Q: The target is a bacterial PIN domain-containing protein: MVNKFVDTNIFIEVFVRFGNKSDRCKALLKEAKNLQTSSFVFSEIEWVLRSAYELDKRVVVKCLKTVISSNIEIDNKMILVKAIEFYESHTVDWTDCLNIFLIKDDNVREIYSYDKGLSKFNWVKRLEP

The starting design is a 63-residue minibinder: PSPEQLQRLRDLVDELERLEADPNATPEEIERVEDEISFALIQMGAFEVGMGMKAVYRYLARQ

A model of the two together, with the target as the first chain:
Amino acid sequence: MVNKFVDTNIFIEVFVRFGNKSDRCKALLKEAKNLQTSSFVFSEIEWVLRSAYELDKRVVVKCLKTVISSNIEIDNKMILVKAIEFYESHTVDWTDCLNIFLIKDDNVREIYSYDKGLSKFNWVKRLEP
Amino acid sequence: PSPEQLQRLRDLVDELERLEADPNATPEEIERVEDEISFALIQMGAFEVGMGMKAVYRYLARQ
């Protein structure tokens, strides 16, 4: 059985739109089988909701959790669950959460970055070149 | 929400319905009105992710 990929704009139609196209996207996600998406789509969802719709973080977290709870196949799903939980409870950027939890699963604990905000992740050592 | 905010939301809902029935309406026109509905609901503190038009009608009926 071959999966079909669900791109970011399908989720945006579901979350923030109201017309017939949004209804068709909702029906797709409810009824279709063998769907997949990627962790990068989570980052695009967060960016669009925060930047274009100026939704607060709690609403964005609810959206990401909705995708996680669906029957859509997602690579690194358990890593994403942990990243979403950390993002929800801390003042950190989503992309930092995703990256840091991905490398934590690989036992990478040292990161080259000029971003001092990474200090929020207490298991990571930040290095500046 | 203010009476002005509620009237604006009703006007936007009416416009979306008109555009969706109009074979000449462009996707861009429809999307623009949909976004204005979202922004109005957010400003009114009534926005819910994925709420859709049925929830908007219900919200208006309770006001």
């Amino acid at each position: 059985m071959v999966n079909k990929f669900v791109d970011t704009n399908i989720f945006i139609e579901v979350f923030v739109r109201f017309g017939n196209k949004s209804d068709r996207c909702k029906a797709l996600l409810k009824e279709a089988k063998n769907l997949q998406t990627s962790s990068f789509v989570f980052s695009e969802i967060e960016w669009v909701l925060r930047s274009a719709y100026e939704l607060d973080k709690r609403v964005v977290v609810k959206c990401l959790k909705t995708v996680i709870s669906s029957n859509i196949e997602i690579d690194n799903k358990m890593i994403l669950v942990k990243a979403i939980e950390f993002y929800e409870s801390h003042t950190v950027d989503w992309t930092d959460c995703l990256n840091i939890f991905l490398i934590k699963d690989d036992n990478v604990r040292e990161i080259y970055s000029y971003d001092k905000g990474l200090s929020k992740f207490n298991w990571v050592k930040r290095l500046e070149p | 929400p203010s009476p002005e905010q509620l009237q604006r939301l009703r006007d936007l809902v009416d416009e979306l319905e008109r555009l969706e029935a109009d074979p000449n309406a462009t996707p861009e026109e429809i999307e623009r009105v949909e976004d204005e509905i979202s922004f109005a609901l957010i400003q009114m503190g009534a926005f819910e992710v994925g709420m859709g038009m049925k929830a908007v009608y219900r919200y208006l009926a309770r006001q």

How does it sit on the target?

A: All structures and binding outcomes here are computed, not measured. The binder's three helices and a loop surround target Phe18 with Leu16, Ile37, Leu41, Met51, Met53 and Val56. On its second helix, Glu31 and Asp35 form salt bridges with target Arg17, while Phe39 rests against target Tyr53. In the binder's loop, the Gly50 backbone hydrogen-bonds to target Phe15 and Lys26.

Q: Call the best design so far the parent. Is the variant with binder mutations Glu20→Asp, Ser38→Thr and Val49→Pro an improvement?

A: Yes, a predicted improvement, and it becomes the parent. Asp20 and Thr38 preserve hydrogen bonds to the backbone of target Asn20 and Val16, respectively. Thr38 adds contact with target Tyr53, Pro49 reaches target Val59 as well as Phe15 and Cys63, and binder Glu48 gains a salt bridge to target Lys62. Fuller packing may help, but no single mutation can take the credit.

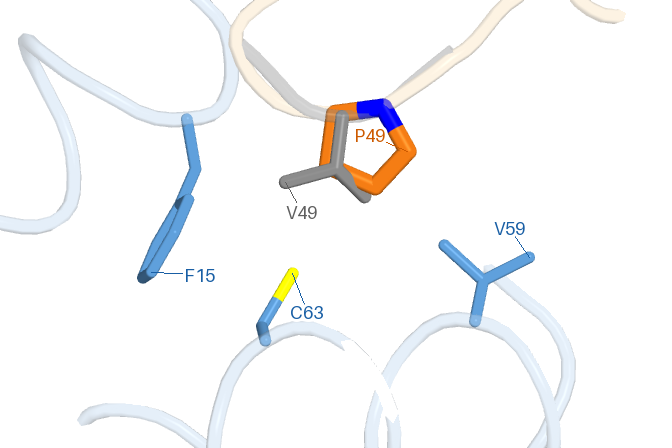
Val49→Pro, with the old side chain gray, the new one orange, and target Phe15, Val59 and Cys63 blue. Each close-up shows one of several predicted models, with close polar atoms joined by dashes; the description keeps to bonds found in a majority of the models.

Q: Good or bad for binding: Gly52→Gln?

A: Bad, by prediction. Either loop residue only grazes target Phe18 and Lys26, yet binder Leu16 and Glu34 lose contacts with target Phe18, and Asp20 loses packing against target Asn20. Glycine may permit a loop shape that seats the helices better.

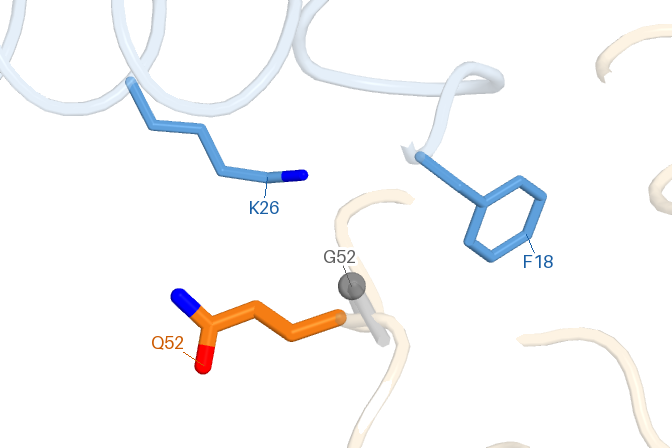
Gly52→Gln beside target Phe18 and Lys26.

Q: Gain, loss or no change from Ile37→Gly?

A: A large predicted loss. Ile37 presses against target Phe18 from the second helix, and the variant has no reliable modelled pose. Glycine removes that hydrophobic side chain and tends to destabilize helices, so both effects may contribute.

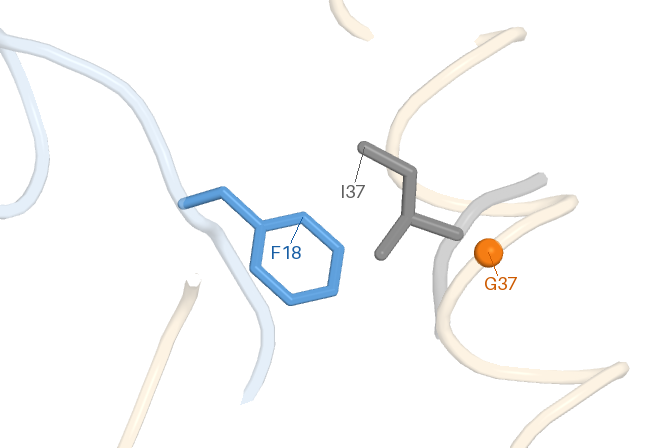
Ile37→Gly beside target Phe18.

Q: Should I prioritize a variant with Glu34→Met, Thr38→Trp and Gly52→Gln?

A: No, expected binding falls sharply. In the parent, Glu34 and Thr38 hydrogen-bond to the target backbone, whereas the variant cannot be placed with confidence. Tryptophan may be too bulky so near that backbone, but its effect is not isolated, and Gly52→Gln is already unfavorable alone.

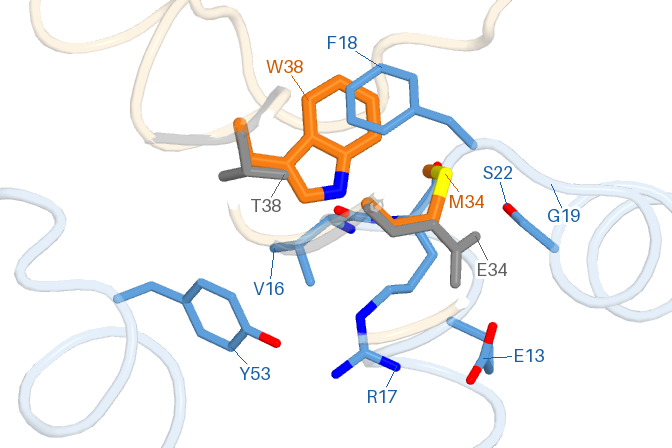
Glu34→Met and Thr38→Trp laid onto the parent's pose, with target Glu13, Val16, Arg17, Phe18, Gly19, Ser22 and Tyr53.

Q: What do Leu16→Ile, Ile42→Met and Glu48→Asp do to the strength of the complex?

A: They weaken it greatly in the model. Met42 still meets target Leu55, and Asp48 still pairs with target Lys62, but Ile16 gives up leucine's hold on target Phe18 and Gly19. Binder Asp20 and Thr38 also lose packing. Isoleucine's different branching is a plausible cause, though the mutations cannot be separated.

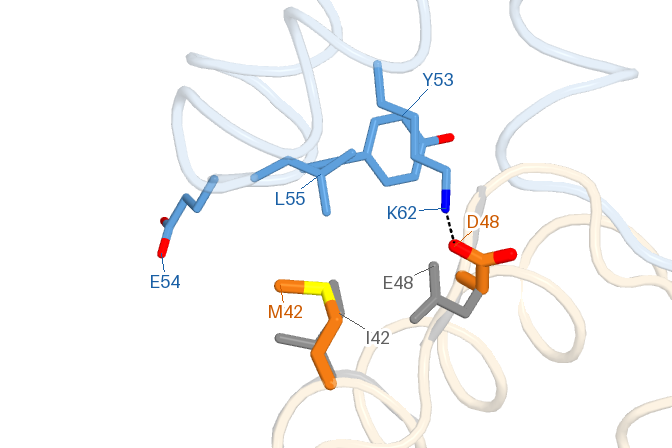
Ile42→Met and Glu48→Asp with target Tyr53, Glu54, Leu55 and Lys62.

Q: Does Met53→Leu improve on the parent?

A: Yes, predicted binding improves, and Leu53 is carried forward. Both residues lie against target Phe18 from the third helix, so the contacts do not explain the gain. Leucine's less flexible side chain may simply fit the ring better.

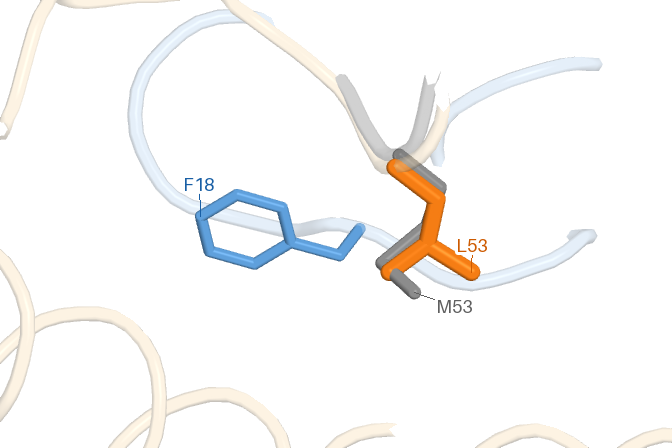
Met53→Leu beside target Phe18.

Q: Is Met51→Ile good or bad for binding?

A: It is predicted to be bad. Met51 reaches from the loop to target Phe18, while Ile51 only brushes that ring and target Lys26. The shorter, branched side chain probably cannot span the gap.

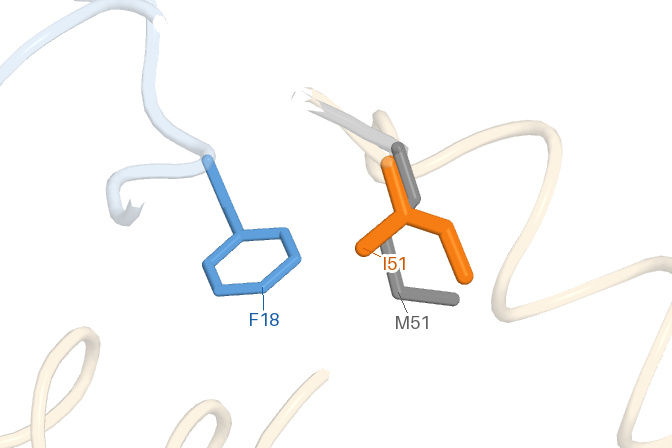
Met51→Ile beside target Phe18.

Q: Does Thr38→Asp bring a gain, a loss or no change?

A: A large computed loss. Thr38 hydrogen-bonds to the backbone of target Val16 and touches target Tyr53; with aspartate, no dependable pose emerges. Burying a charge here is probably costly, and aspartate lacks both threonine's hydroxyl donor and its methyl group.

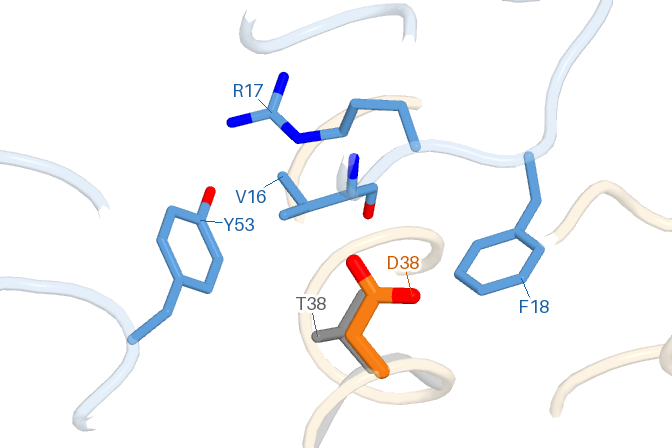
Thr38→Asp laid onto the parent's pose, with target Val16, Arg17, Phe18 and Tyr53.

Q: Should Leu16→Arg be a priority when choosing binders to make?

A: No, predicted binding drops steeply. Leu16 sits against target Phe18 and Gly19, but arginine merely skims target Gly19 and Asn20. Nearby binder Asp20 loses its contacts too, although Glu34 picks up one with target Phe18. A long, charged side chain seems ill suited to holding the first helix against the ring.

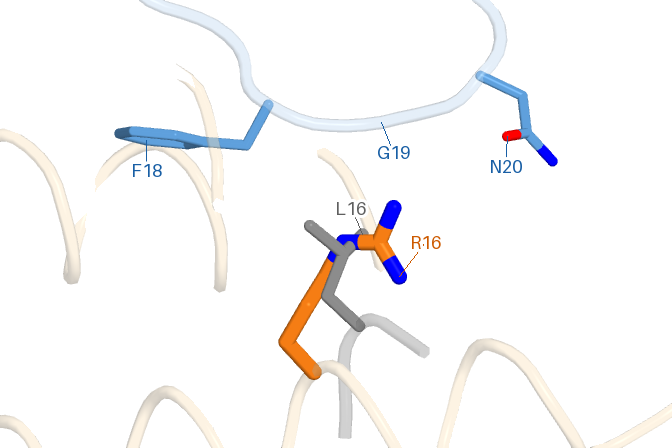
Leu16→Arg with target Phe18, Gly19 and Asn20.

Q: What does Glu34→Ser do to the strength of the complex?

A: It strengthens the modelled complex, and Ser34 joins the parent. Glu34 lies near target Glu13, another negative charge. Serine removes that pairing and keeps the hydrogen bond to the backbone of target Phe18, while binder Asp35 takes over packing against target Arg17. Contacts with target Gly19 disappear, so relief from repulsion may outweigh their loss.

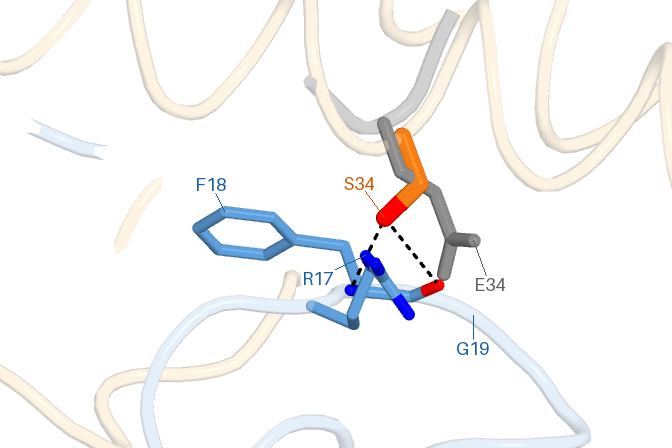
Glu34→Ser with target Arg17, Phe18 and Gly19.

Q: Is the variant with Asp35→Thr, Ile37→Leu and Pro49→Gly an improvement?

A: No, it is a predicted step backward. Leu37 still meets target Phe18, but Thr35 loses the salt bridge to target Arg17 and the hydrogen bond to target Tyr53. Gly49 scarcely reaches the hydrophobic patch that proline covers, and binder Glu48 parts from target Lys62. Any of these losses could matter, despite a new contact between binder Phe47 and target Phe18.

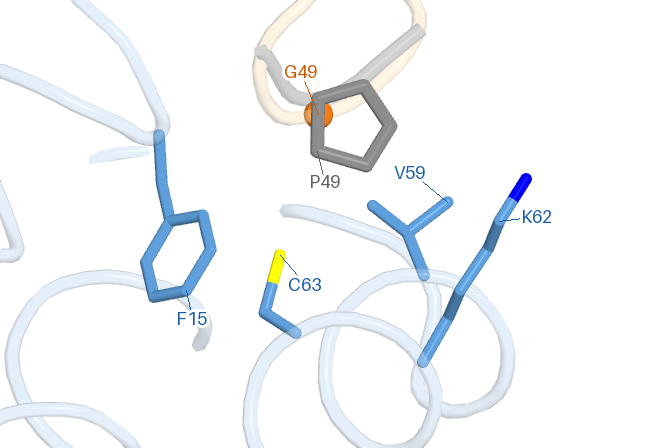
Pro49→Gly with target Phe15, Val59, Lys62 and Cys63.

Q: Good or bad for binding: Leu16→Lys, Asp35→Ser and Leu41→Glu?

A: Very bad, according to the prediction, which yields no trustworthy pose. The parent's Leu16 and Leu41 both touch target Phe18, and Asp35 pairs with target Arg17. Placing charges around the ring while removing that pairing probably undermines both parts of the site.

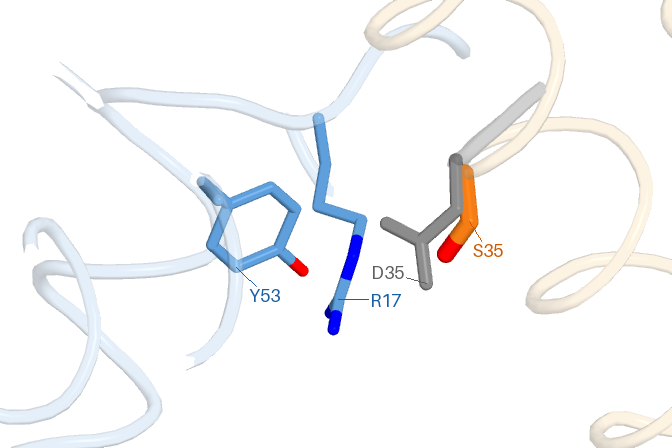
Asp35→Ser laid onto the parent's pose, with target Arg17 and Tyr53.

Q: Gain, loss or no change from Glu31→Asp, Asp35→Phe and Ile37→Trp?

A: A large loss is expected, and the variant's placement is uncertain. Of the acids that hold target Arg17 in the parent, one is shortened and the other loses its charge. Tryptophan may also crowd target Phe18 where isoleucine fits, but the individual effects are unknown.

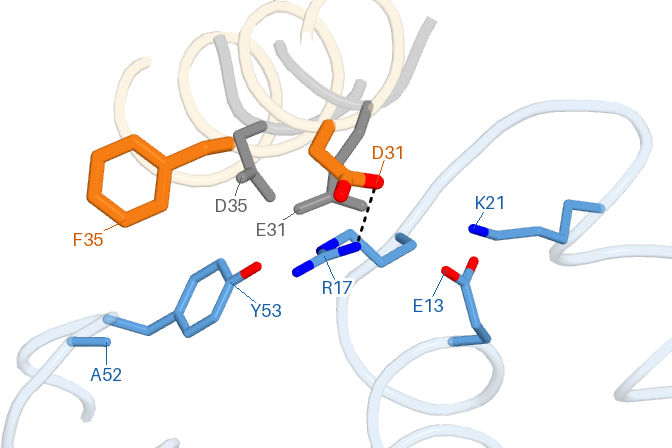
Glu31→Asp and Asp35→Phe with target Glu13, Arg17, Lys21, Ala52 and Tyr53.

Q: Should I prioritize Ile37→Gln, Phe39→Ile and Glu48→Leu together?

A: No, computed binding falls a long way, with no convincing pose. The original residues meet target Phe18, Tyr53 and Lys62, respectively. A polar glutamine beside the first ring, or the loss of an aromatic partner for the second, could contribute.

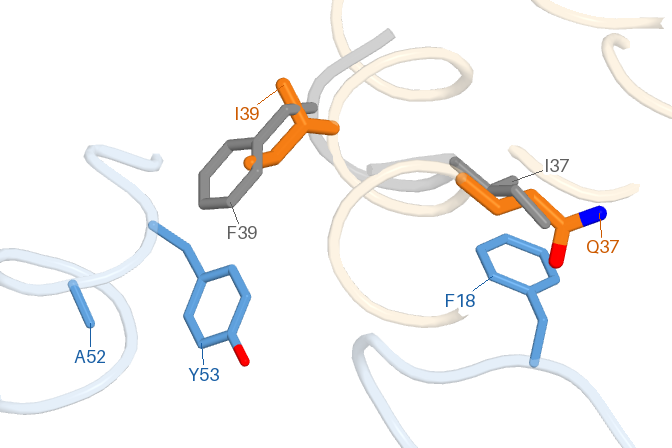
Ile37→Gln and Phe39→Ile laid onto the parent's pose, with target Phe18, Ala52 and Tyr53.

Q: How does Val56→Ile affect the strength of the complex?

A: Nothing notable changes in predicted strength, so the parent keeps valine. Either side chain touches target Phe18 from the third helix, suggesting room for the extra carbon. The backbone of binder Met51 gains a hydrogen bond to target Lys26 without evident benefit.

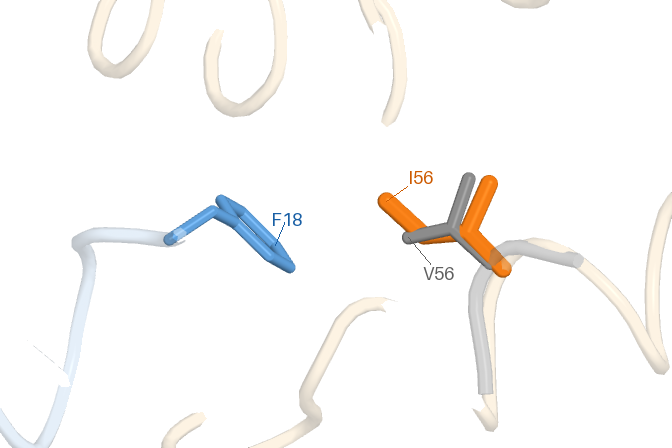
Val56→Ile beside target Phe18.

Q: Do Leu16→Lys, Ser34→Thr and Phe39→Leu improve on the parent?

A: No, they are a large step backward in the model. Leu39 still meets target Tyr53, but Lys16 hardly reaches target Phe18, and Thr34 trades a hydrogen bond to that residue's backbone for packing. Binder Asp20 lets go of target Asn20, and Asp35 loses packing against target Arg17. This resembles Leu16→Arg, hinting that lysine bears part of the blame.

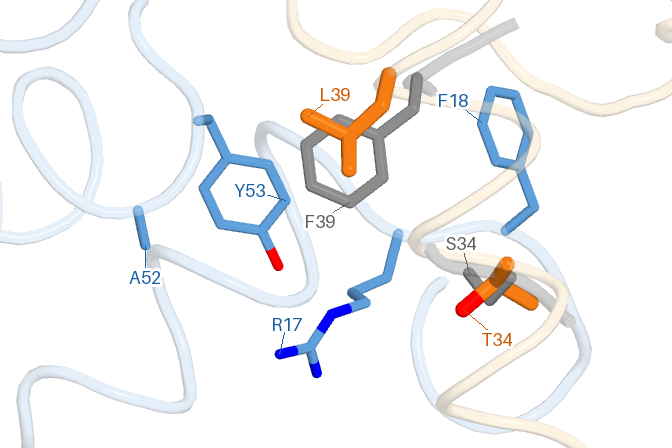
Ser34→Thr and Phe39→Leu with target Arg17, Phe18, Ala52 and Tyr53.

Q: Are Asp20→Glu, Thr38→Asp and Pro49→Thr good or bad for binding?

A: Very bad, as computed, and no reliable pose remains. The parent's residues engage target Asn20, the target backbone at Val16 and the patch around target Val59, respectively. Thr38→Asp is highly unfavorable alone and may be explanation enough, so little can be inferred about its companions.

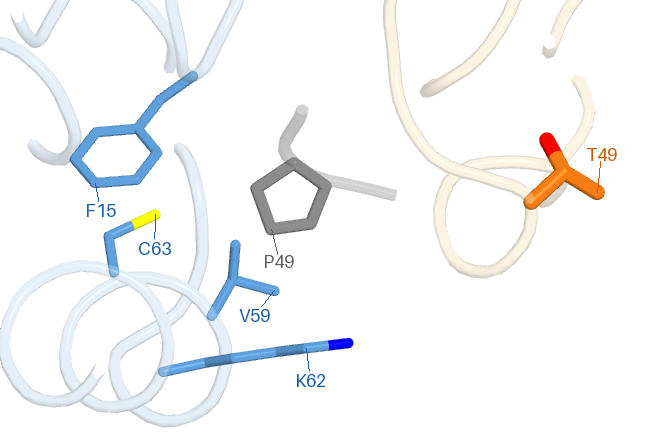
Pro49→Thr laid onto the parent's pose, with target Phe15, Val59, Lys62 and Cys63.

Q: Is Val56→Ala a gain, a loss or no change?

A: Essentially no predicted change, and the parent stands. Alanine loses most of valine's contact with target Phe18, while binder Phe47 comes into contact with the ring and may compensate.

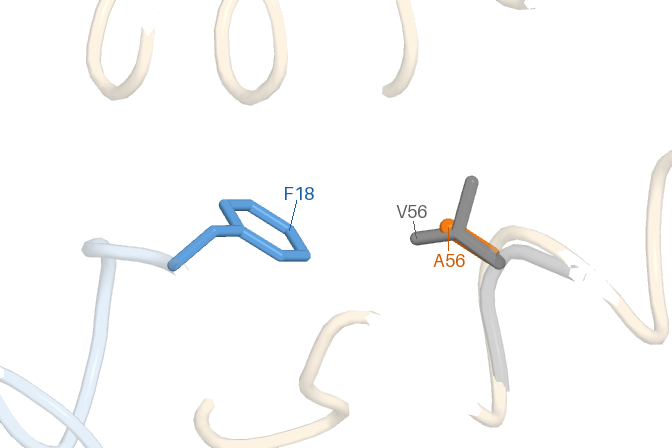
Val56→Ala beside target Phe18.

Q: Is there reason to prioritize Glu48→Leu?

A: No particular reason; expected binding is about the same, so Glu48 stays. Leucine loses the salt bridge to target Lys62 and finds no lasting partner, while binder Phe47 again meets target Phe18. That salt bridge appears dispensable.

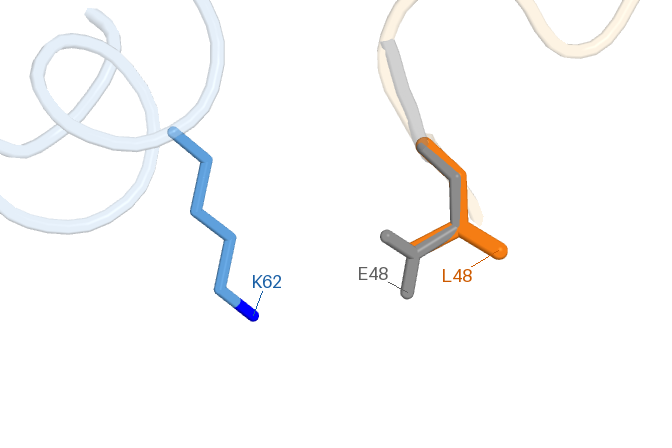
Glu48→Leu beside target Lys62.

Q: Which design is best overall?

A: The one carrying Glu20→Asp, Glu34→Ser, Ser38→Thr, Val49→Pro and Met53→Leu. It is predicted to bind far better than the starting design, with a confidently modelled interface. Its sequence is: PSPEQLQRLRDLVDELERLDADPNATPEEIERVSDEITFALIQMGAFEPGMGLKAVYRYLARQ

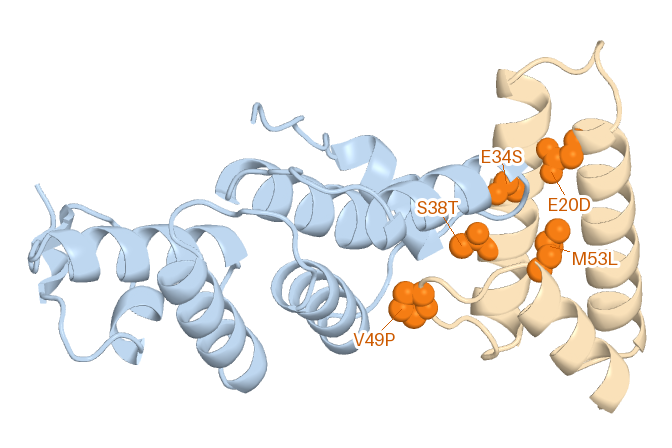
The final complex, with the target pale blue, the binder pale orange and side chains that differ from the start as orange spheres.

Q: What does this target want from a binder?

A: The predictions favor a hydrophobic pocket around target Phe18, built from binder Leu16, Ile37, Leu41, Met51 and Leu53. Shape appears to count too, since leucine beats methionine at 53 while methionine beats isoleucine at 51.

Beside the pocket, they favor small hydroxyl side chains, Ser34 and Thr38, that hydrogen-bond to the target backbone. The best design also keeps acids at 31 and 35 for target Arg17, Phe39 against target Tyr53, and Pro49 on target Phe15, Val59 and Cys63, though the evidence for these comes only from combined mutations. Binder positions 48 and 56 tolerate the substitutions tried.

On the binder, the predictions argue against charge at 16 or 38, an acid at 34 near target Glu13, removing the side chain at 37, and replacing the loop's Gly52 with glutamine.